# Side-chain changes in a nanobody designed against a WWE domain-containing protein

The target was a WWE domain-containing protein from Cunninghamellaceae.

Target sequence: MANNAEWVYAMGSSWNRYDSSTIKQIEYLWMRNASGWIKSKSFHSDFIYIDTNDLSMTYGSYTYVIARRCA

Starting nanobody, numbered sequentially along the chain: QVQLVETGGGLVQAGGSLRLSCAASGNISGIRVFGWFRQAPGKQRELVAAIFRSGLKKYADSVKGRFTISRDNTKGSVYLQMNSLKPEDTAVYYCAALDRLSLVPGFNYWGRGTQVTVSS

Backbone model:
Amino acid sequence: MANNAEWVYAMGSSWNRYDSSTIKQIEYLWMRNASGWIKSKSFHSDFIYIDTNDLSMTYGSYTYVIARRCA
Amino acid sequence: QVQLVETGGGLVQAGGSLRLSCAASGNISGIRVFGWFRQAPGKQRELVAAIFRSGLKKYADSVKGRFTISRDNTKGSVYLQMNSLKPEDTAVYYCAALDRLSLVPGFNYWGRGTQVTVSS
Repeated sequence: MANNAEWVYAMGSSWNRYDSSTIKQIEYLWMRNASGWIKSKSFHSDFIYIDTNDLSMTYGSYTYVIARRCA
Repeated sequence: QVQLVETGGGLVQAGGSLRLSCAASGNISGIRVFGWFRQAPGKQRELVAAIFRSGLKKYADSVKGRFTISRDNTKGSVYLQMNSLKPEDTAVYYCAALDRLSLVPGFNYWGRGTQVTVSS
């Protein structure tokens, strides 16, 4: 696994990067093939639901496609 | 490798409907998300709808309530039912697939696209 992996979420025509702390939390879930709620600075320190099997994030009533990319 | 082939595009009057189909072939076991994108001339390609492996669906705000994405697990086909079409929906529509293991940012596999033209 590359130590420089990042996670992004889709917003219309663009992909937005999460903050480094959130990336580490998502990477931990991904490495374990797991899903769960995490607290994310990128989302006002609110909880987001990350599904690394589905490649989705849910925040409030919104669902986003997420993707892993290696730097 | 995964190949995606779109069909169902065409010319339709405003208010009409079209159904796009995407046939997926090859090793699709790693695909987590299928999506429909569209690109109008001079604009960036945008995600229109996505269907996740779990059956969860996502739509762009501009098409919510008018378009429906679905998947036939028996055939490995993905569909976009487009109702109440507007001239603003005119674009090339692409089927795309996101693999869990990707070396590129974003969706890994792309069809060649199908033209949808909505006349007023």

All structures and binding outcomes described here were computed, and none was tested by experiment.

## Round 1: S54N

The binder's Ser54, in CDR2, hydrogen-bonded through both its backbone and its side chain to Asp54 in a target loop. When S54N was applied, predicted binding weakened sharply, and no reliable placement on the target emerged. Asparagine can also donate hydrogen bonds, but it was probably too large to reproduce the close fit of a serine hydroxyl against the aspartate. Serine was kept.

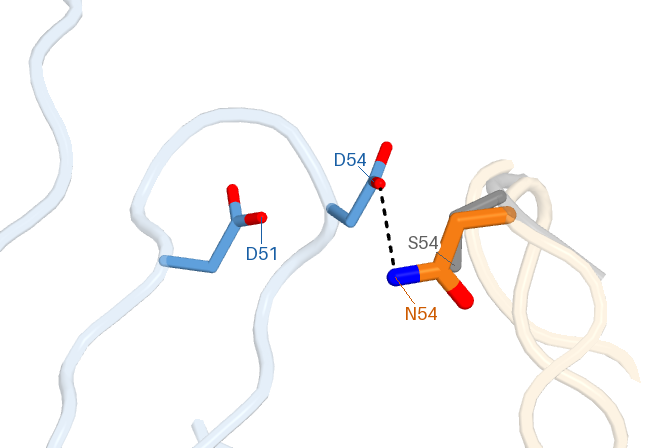
S54N beside target Asp51 and Asp54, with the old side chain gray, the new one orange and target residues blue. Throughout, dashed lines are the polar contacts of just the one model drawn; a bond that most other predictions lack is treated as absent in the text.

## Round 2: L98S

Leu98, in the binder's CDR3, rested against the target's strand residues Leu55 and Ala67. The L98S mutant was predicted to bind far less avidly than the working design. Its position on the target was uncertain. A small, polar serine would likely leave this hydrophobic patch uncovered, and the change was dropped.

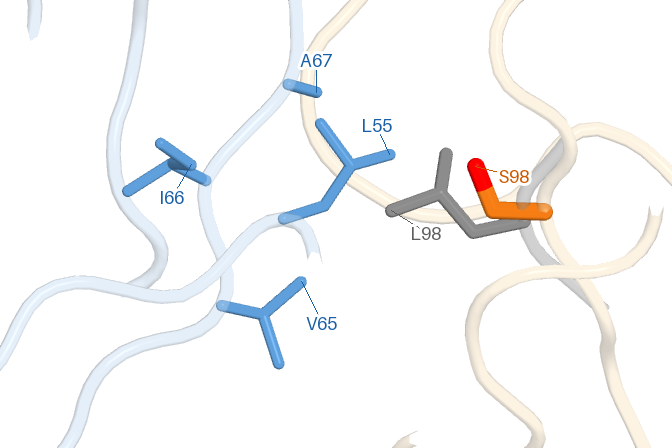
L98S, superimposed on the working design's pose, near target Leu55, Val65, Ile66 and Ala67.

## Round 3: L98F

L98F put an aromatic ring in place of the same leucine, which touched target Leu55 and Ala67. Relative to the working design, the variant was predicted to bind far worse, with no dependable binding geometry. Since both serine and phenylalanine fared badly, the site appeared to require a particular size and shape as well as hydrophobicity. Leucine stayed.

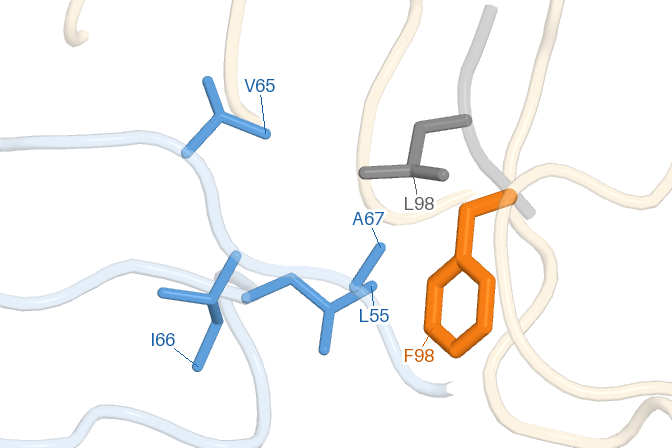
L98F with target Leu55, Val65, Ile66 and Ala67.

## Round 4: R100I

The binder's Arg100, in CDR3, lay against Trp30 in a target helix and hydrogen-bonded to that residue's backbone and to target Asn33. Given R100I, the model expected greatly diminished binding and could not place the nanobody with confidence. Isoleucine is short and has no side-chain donor, so it presumably could not reach or satisfy these polar partners. It was not retained.

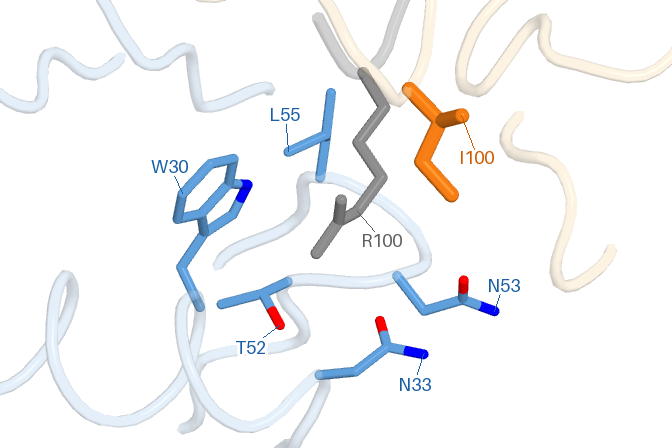
R100I, superimposed on the working design's pose, near target Trp30, Asn33, Thr52, Asn53 and Leu55.

## Round 5: R100F

R100F replaced the arginine that contacted target Trp30 and Asn33 with phenylalanine. With this change made, predicted recognition of the target deteriorated severely, and the complex was poorly defined. A ring could in principle stack on tryptophan, but like isoleucine it lacks the charge and hydrogen-bonding tip that this site seemed to need. Arginine remained.

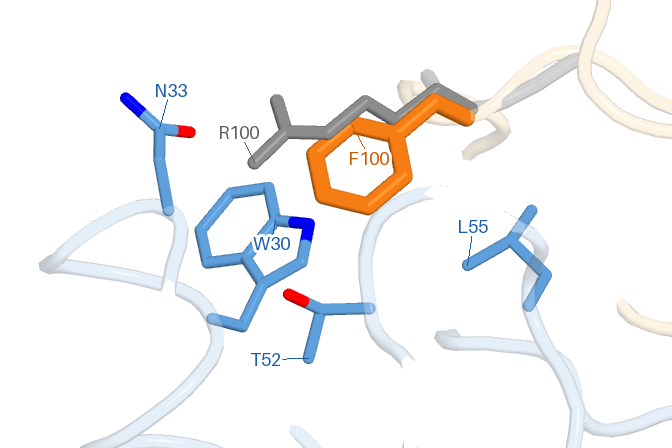
R100F with target Trp30, Asn33, Thr52 and Leu55.

## Round 6: S54Y

S54Y substituted tyrosine for the binder serine that hydrogen-bonded to target Asp54. For this variant, predicted affinity decreased steeply, and no trustworthy arrangement of the chains was found. Tyrosine keeps a hydroxyl but carries it at the far end of a bulky ring. As with asparagine, excess size was the likely problem, and the change was discarded.

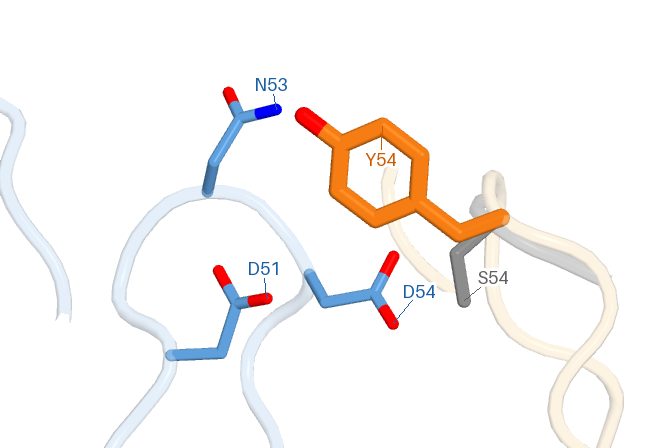
S54Y, superimposed on the working design's pose, near target Asp51, Asn53 and Asp54.

## Round 7: G106E

Gly106, in the binder's CDR3, only grazed target Trp15. When G106E was applied, predicted binding persisted almost unchanged. The glutamate likewise made little contact with Trp15. The backbone of binder Pro105 gained a hydrogen bond to that tryptophan, while binder Leu98 lost contact with target Ala67. The position seemed peripheral enough to accept a charge without benefiting from it, and glycine was kept.

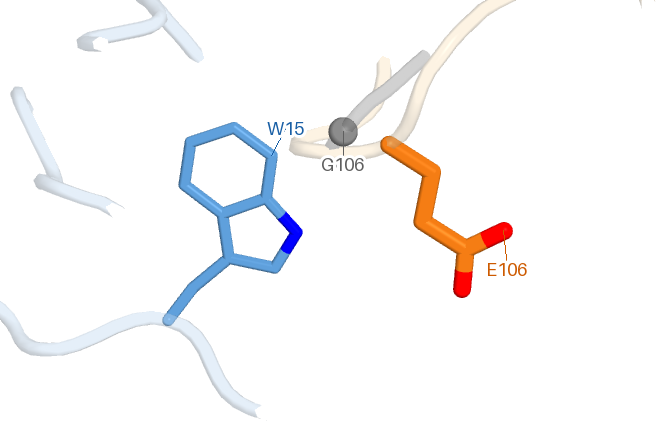
G106E next to target Trp15.

## Round 8: K58T

The binder's Lys58, in CDR2, hydrogen-bonded to the backbone of Thr63 in a target strand. The K58T mutant was predicted to bind more avidly than the working design and took its place. Threonine preserved the hydrogen bond and also packed against Thr63. Elsewhere, binder Leu47 formed a backbone-to-backbone hydrogen bond with target Gly12, and binder Arg32 stopped packing on target Asn53. An uncharged polar residue may have settled against this strand more closely than lysine.

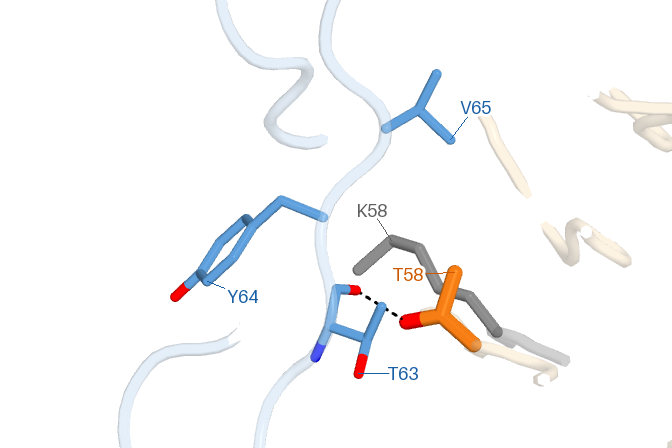
K58T with target Thr63, Tyr64 and Val65.

## Round 9: F52M

Phe52, in the binder's CDR2, covered a broad target surface formed by Asp54, Leu55, Ser56, Thr63, Tyr64 and Val65. Relative to the working design, F52M was predicted to bind worse. Methionine still touched Asp54, Ser56 and Val65 but lost Leu55, Thr63 and Tyr64. Renewed contacts from binder Arg32 to target Asn53 and from binder Arg100 to the target's Trp30 backbone did not compensate. A flat ring probably spanned this surface better than a narrow chain, and phenylalanine stayed.

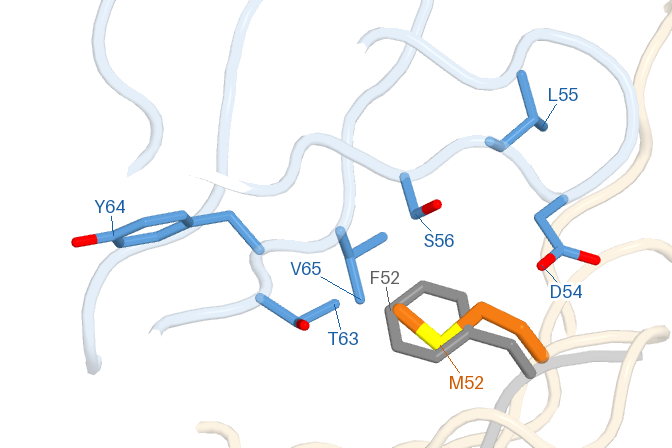
F52M with target Asp54, Leu55, Ser56, Thr63, Tyr64 and Val65.

## Round 10: V33Y

The binder's Val33, in CDR1, made a hydrophobic contact with target Val65. Given V33Y, the model expected much poorer binding and produced no convincing complex. Binder Phe52 and Phe107 also converged on Val65, so there was probably little room for a tyrosine ring. The change was rejected.

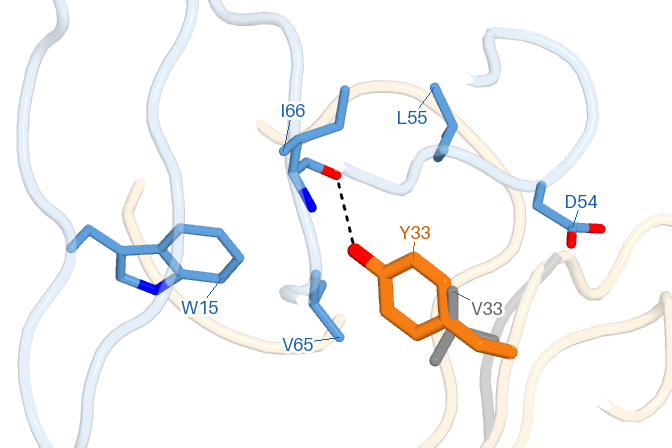
V33Y with target Trp15, Asp54, Leu55, Val65 and Ile66.

## Round 11: L56I

In the working design, Leu56 of the binder's CDR2 made only marginal contact with target Asp54. With L56I made, predicted recognition of the target continued essentially unaltered. Isoleucine packed against target Thr63, but that contact brought no clear gain. The site appeared to accept either aliphatic residue of this size, and leucine was retained.

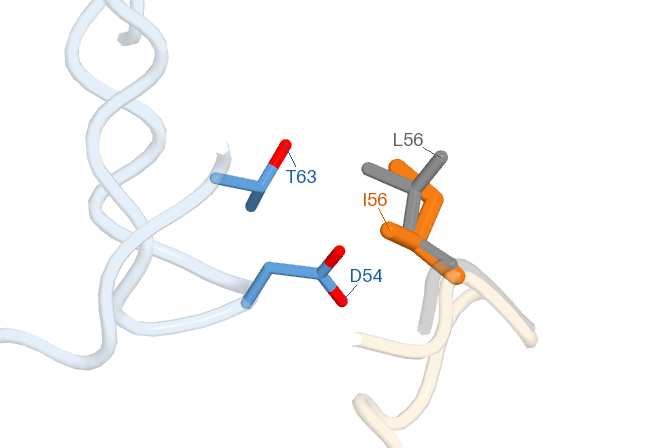
L56I with target Asp54 and Thr63.

## Round 12: L56Y

L56Y placed tyrosine at the same binder position, where leucine just brushed target Asp54. In this case, predicted affinity decreased greatly. Tyrosine both hydrogen-bonded to and packed on target Thr63, while binder Thr58 lost its packing against that residue. The larger side chain may have displaced its neighbor, although the contacts did not fully explain so large a decline. The change was not carried forward.

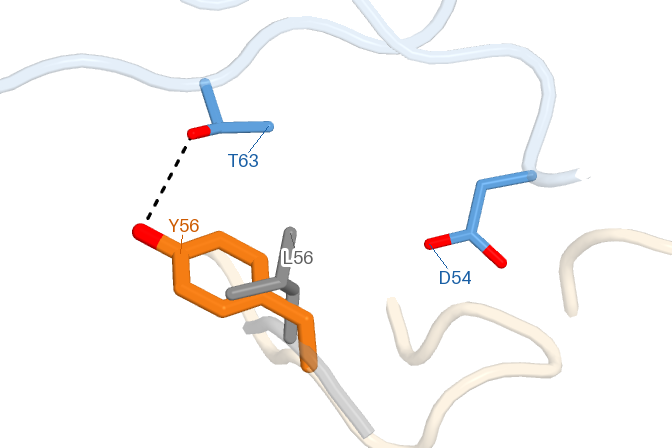
L56Y with target Asp54 and Thr63.

## Round 13: S54H+L98I+R100L

This round changed the binder's Ser54, which hydrogen-bonded to target Asp54; Leu98, which touched target Leu55; and Arg100, which contacted target Trp30 and Asn33. When S54H+L98I+R100L was applied, predicted binding weakened drastically, leaving the nanobody without a well-defined position. No single change could be blamed. Added bulk at 54, altered shape at 98 and loss of the polar tip at 100 all echoed earlier losses. None was kept.

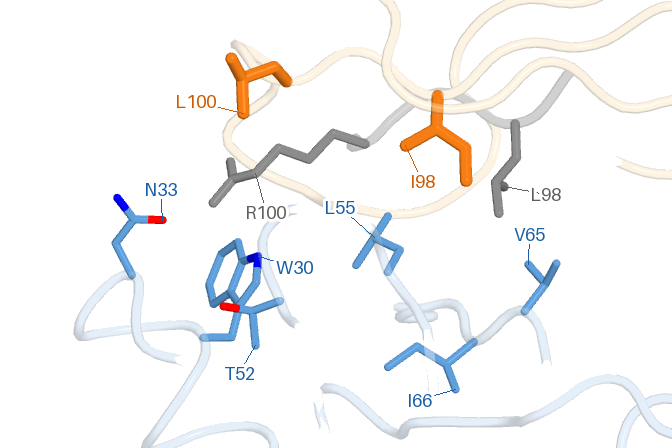
L98I and R100L with target Trp30, Asn33, Thr52, Leu55, Val65 and Ile66.

## Round 14: R32T

Arg32, in the binder's CDR1, hydrogen-bonded to the backbone and side chain of target Asn53 and lay against target Leu55. The R32T mutant was predicted to bind less avidly than the working design. Threonine packed on target Asp54 and Leu55, and binder Arg100 also came to touch Leu55, but the bonds to Asn53 disappeared. Threonine was probably too short to make them, and the added packing seemed an inadequate replacement. Arginine stayed.

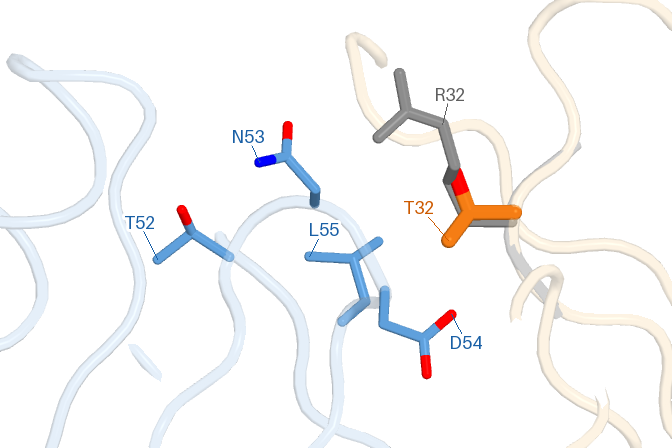
R32T with target Thr52, Asn53, Asp54 and Leu55.

## Round 15: T58Q+L103M+V104S

The binder's Thr58 packed on target Thr63 and hydrogen-bonded to its backbone, whereas Leu103 and Val104 in CDR3 had no persistent target contact. Relative to the working design, T58Q+L103M+V104S was predicted to bind better, and all three changes were carried forward.

Gln58 hydrogen-bonded to the backbones of target Ala10 and Val65 and packed on Thr63 and Tyr64. Met103 and Ser104 still made no lasting contact. Binder Arg32 regained packing on target Asn53 and binder Glu46 met target Gly12, while binder Gln44 lost its hydrogen bond to target Ser13. A neutral amide bridging target strands was a plausible source of the gain, but no variant separated the three changes.

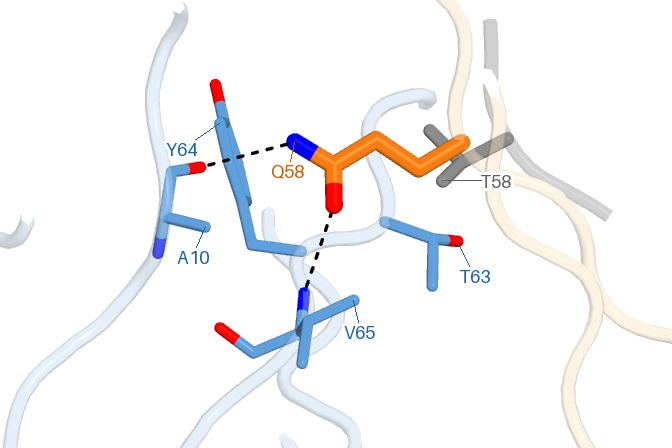
T58Q with target Ala10, Thr63, Tyr64 and Val65.

## Round 16: F52G+S102N+P105L

Binder Phe52 covered the target surface around Leu55 and Val65. In CDR3, Ser102 lightly touched target Arg68 and Pro105 rested on target Arg69. Given F52G+S102N+P105L, the model expected severely diminished binding and yielded no credible placement. Removing the Phe52 ring was a likely contributor, since even methionine there had lowered predicted binding, but the effects of the CDR3 changes could not be separated from it. The set was discarded.

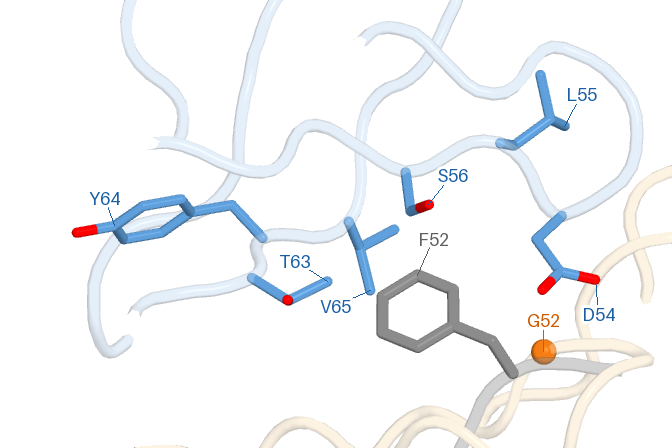
F52G with target Asp54, Leu55, Ser56, Thr63, Tyr64 and Val65.

## Round 17: P105G

P105G removed the binder proline that lay against Arg69 in a target strand. With this change made, predicted recognition of the target improved greatly, and the variant became the working design. Gly105 formed a backbone-to-backbone hydrogen bond with target Arg68, and binder Met103 now packed on target Arg68 and Arg69. Proline restricts the backbone and has no amide hydrogen to donate. Glycine frees that group and adds no bulk, which probably let CDR3 settle against the strand and brought the methionine into contact.

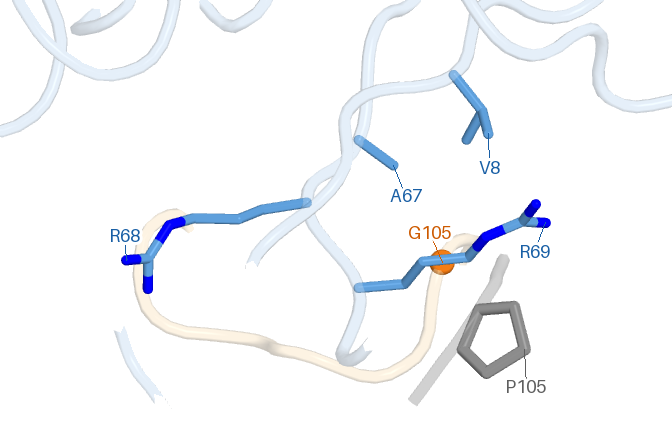
P105G with target Val8, Ala67, Arg68 and Arg69.

## Round 18: R100K

Binder Arg100 now packed on target Trp30 and hydrogen-bonded to target Asn33 and to the backbones of Trp30 and Thr52. With R100K, predicted affinity stayed about level. Lysine kept the Trp30 packing and the Asn33 bond, and it exchanged the backbone bonds for one to target Asn53. Unlike the hydrophobic replacements, it preserved a long chain ending in a positively charged donor, which probably explained the tolerance. Arginine was retained.

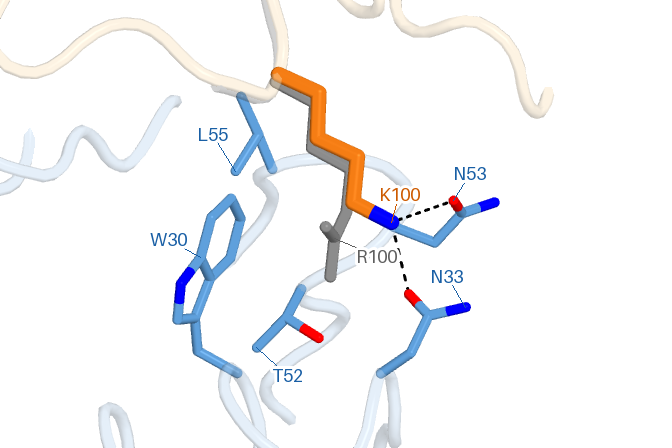
R100K with target Trp30, Asn33, Thr52, Asn53 and Leu55.

## The final design and what the target favored

The best design was the one reached in round 17, which differed from the start by K58Q+L103M+V104S+P105G. It was predicted to bind far better than the starting nanobody, with a confidently modelled interface.

Final sequence: QVQLVETGGGLVQAGGSLRLSCAASGNISGIRVFGWFRQAPGKQRELVAAIFRSGLKQYADSVKGRFTISRDNTKGSVYLQMNSLKPEDTAVYYCAALDRLSMSGGFNYWGRGTQVTVSS

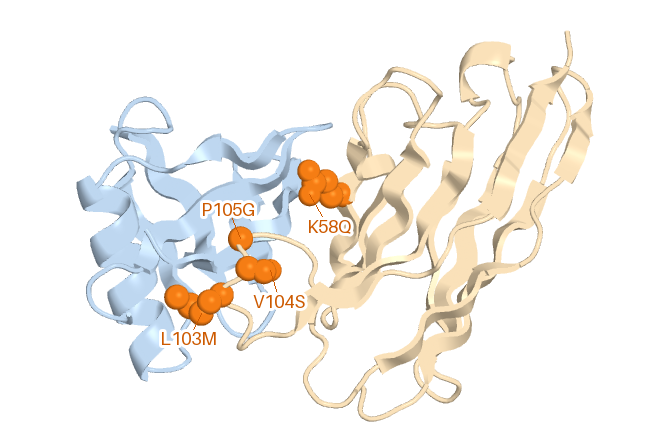
The whole final complex, with the target pale blue, the binder pale orange and side chains that differ from the start as orange spheres.

The predictions favored closely fitted hydrophobic residues over the target's Leu55 and Val65: a broad ring at binder position 52, a compact valine at 33 and leucine at 98. Binder Phe107 and Leu101, which were never varied, added packing on target Trp15 and Trp30, respectively.

Around this patch, the predictions favored specific polar partners: a small serine at binder position 54 for target Asp54, arginine at 32 for target Asn53, and arginine or lysine at 100 for target Trp30 and Asn33. The gains involved the target's exposed backbone. They came with an uncharged polar residue at binder position 58 and, most strongly, with glycine at 105, beside a Met103 that ultimately packed on target Met1, Ala5, Arg68, Arg69 and Cys70.

The predictions argued against larger side chains at binder positions 33, 54 and 56, against serine or phenylalanine at 98, and against giving up the ring at 52 or the long, charged donors at 32 and 100.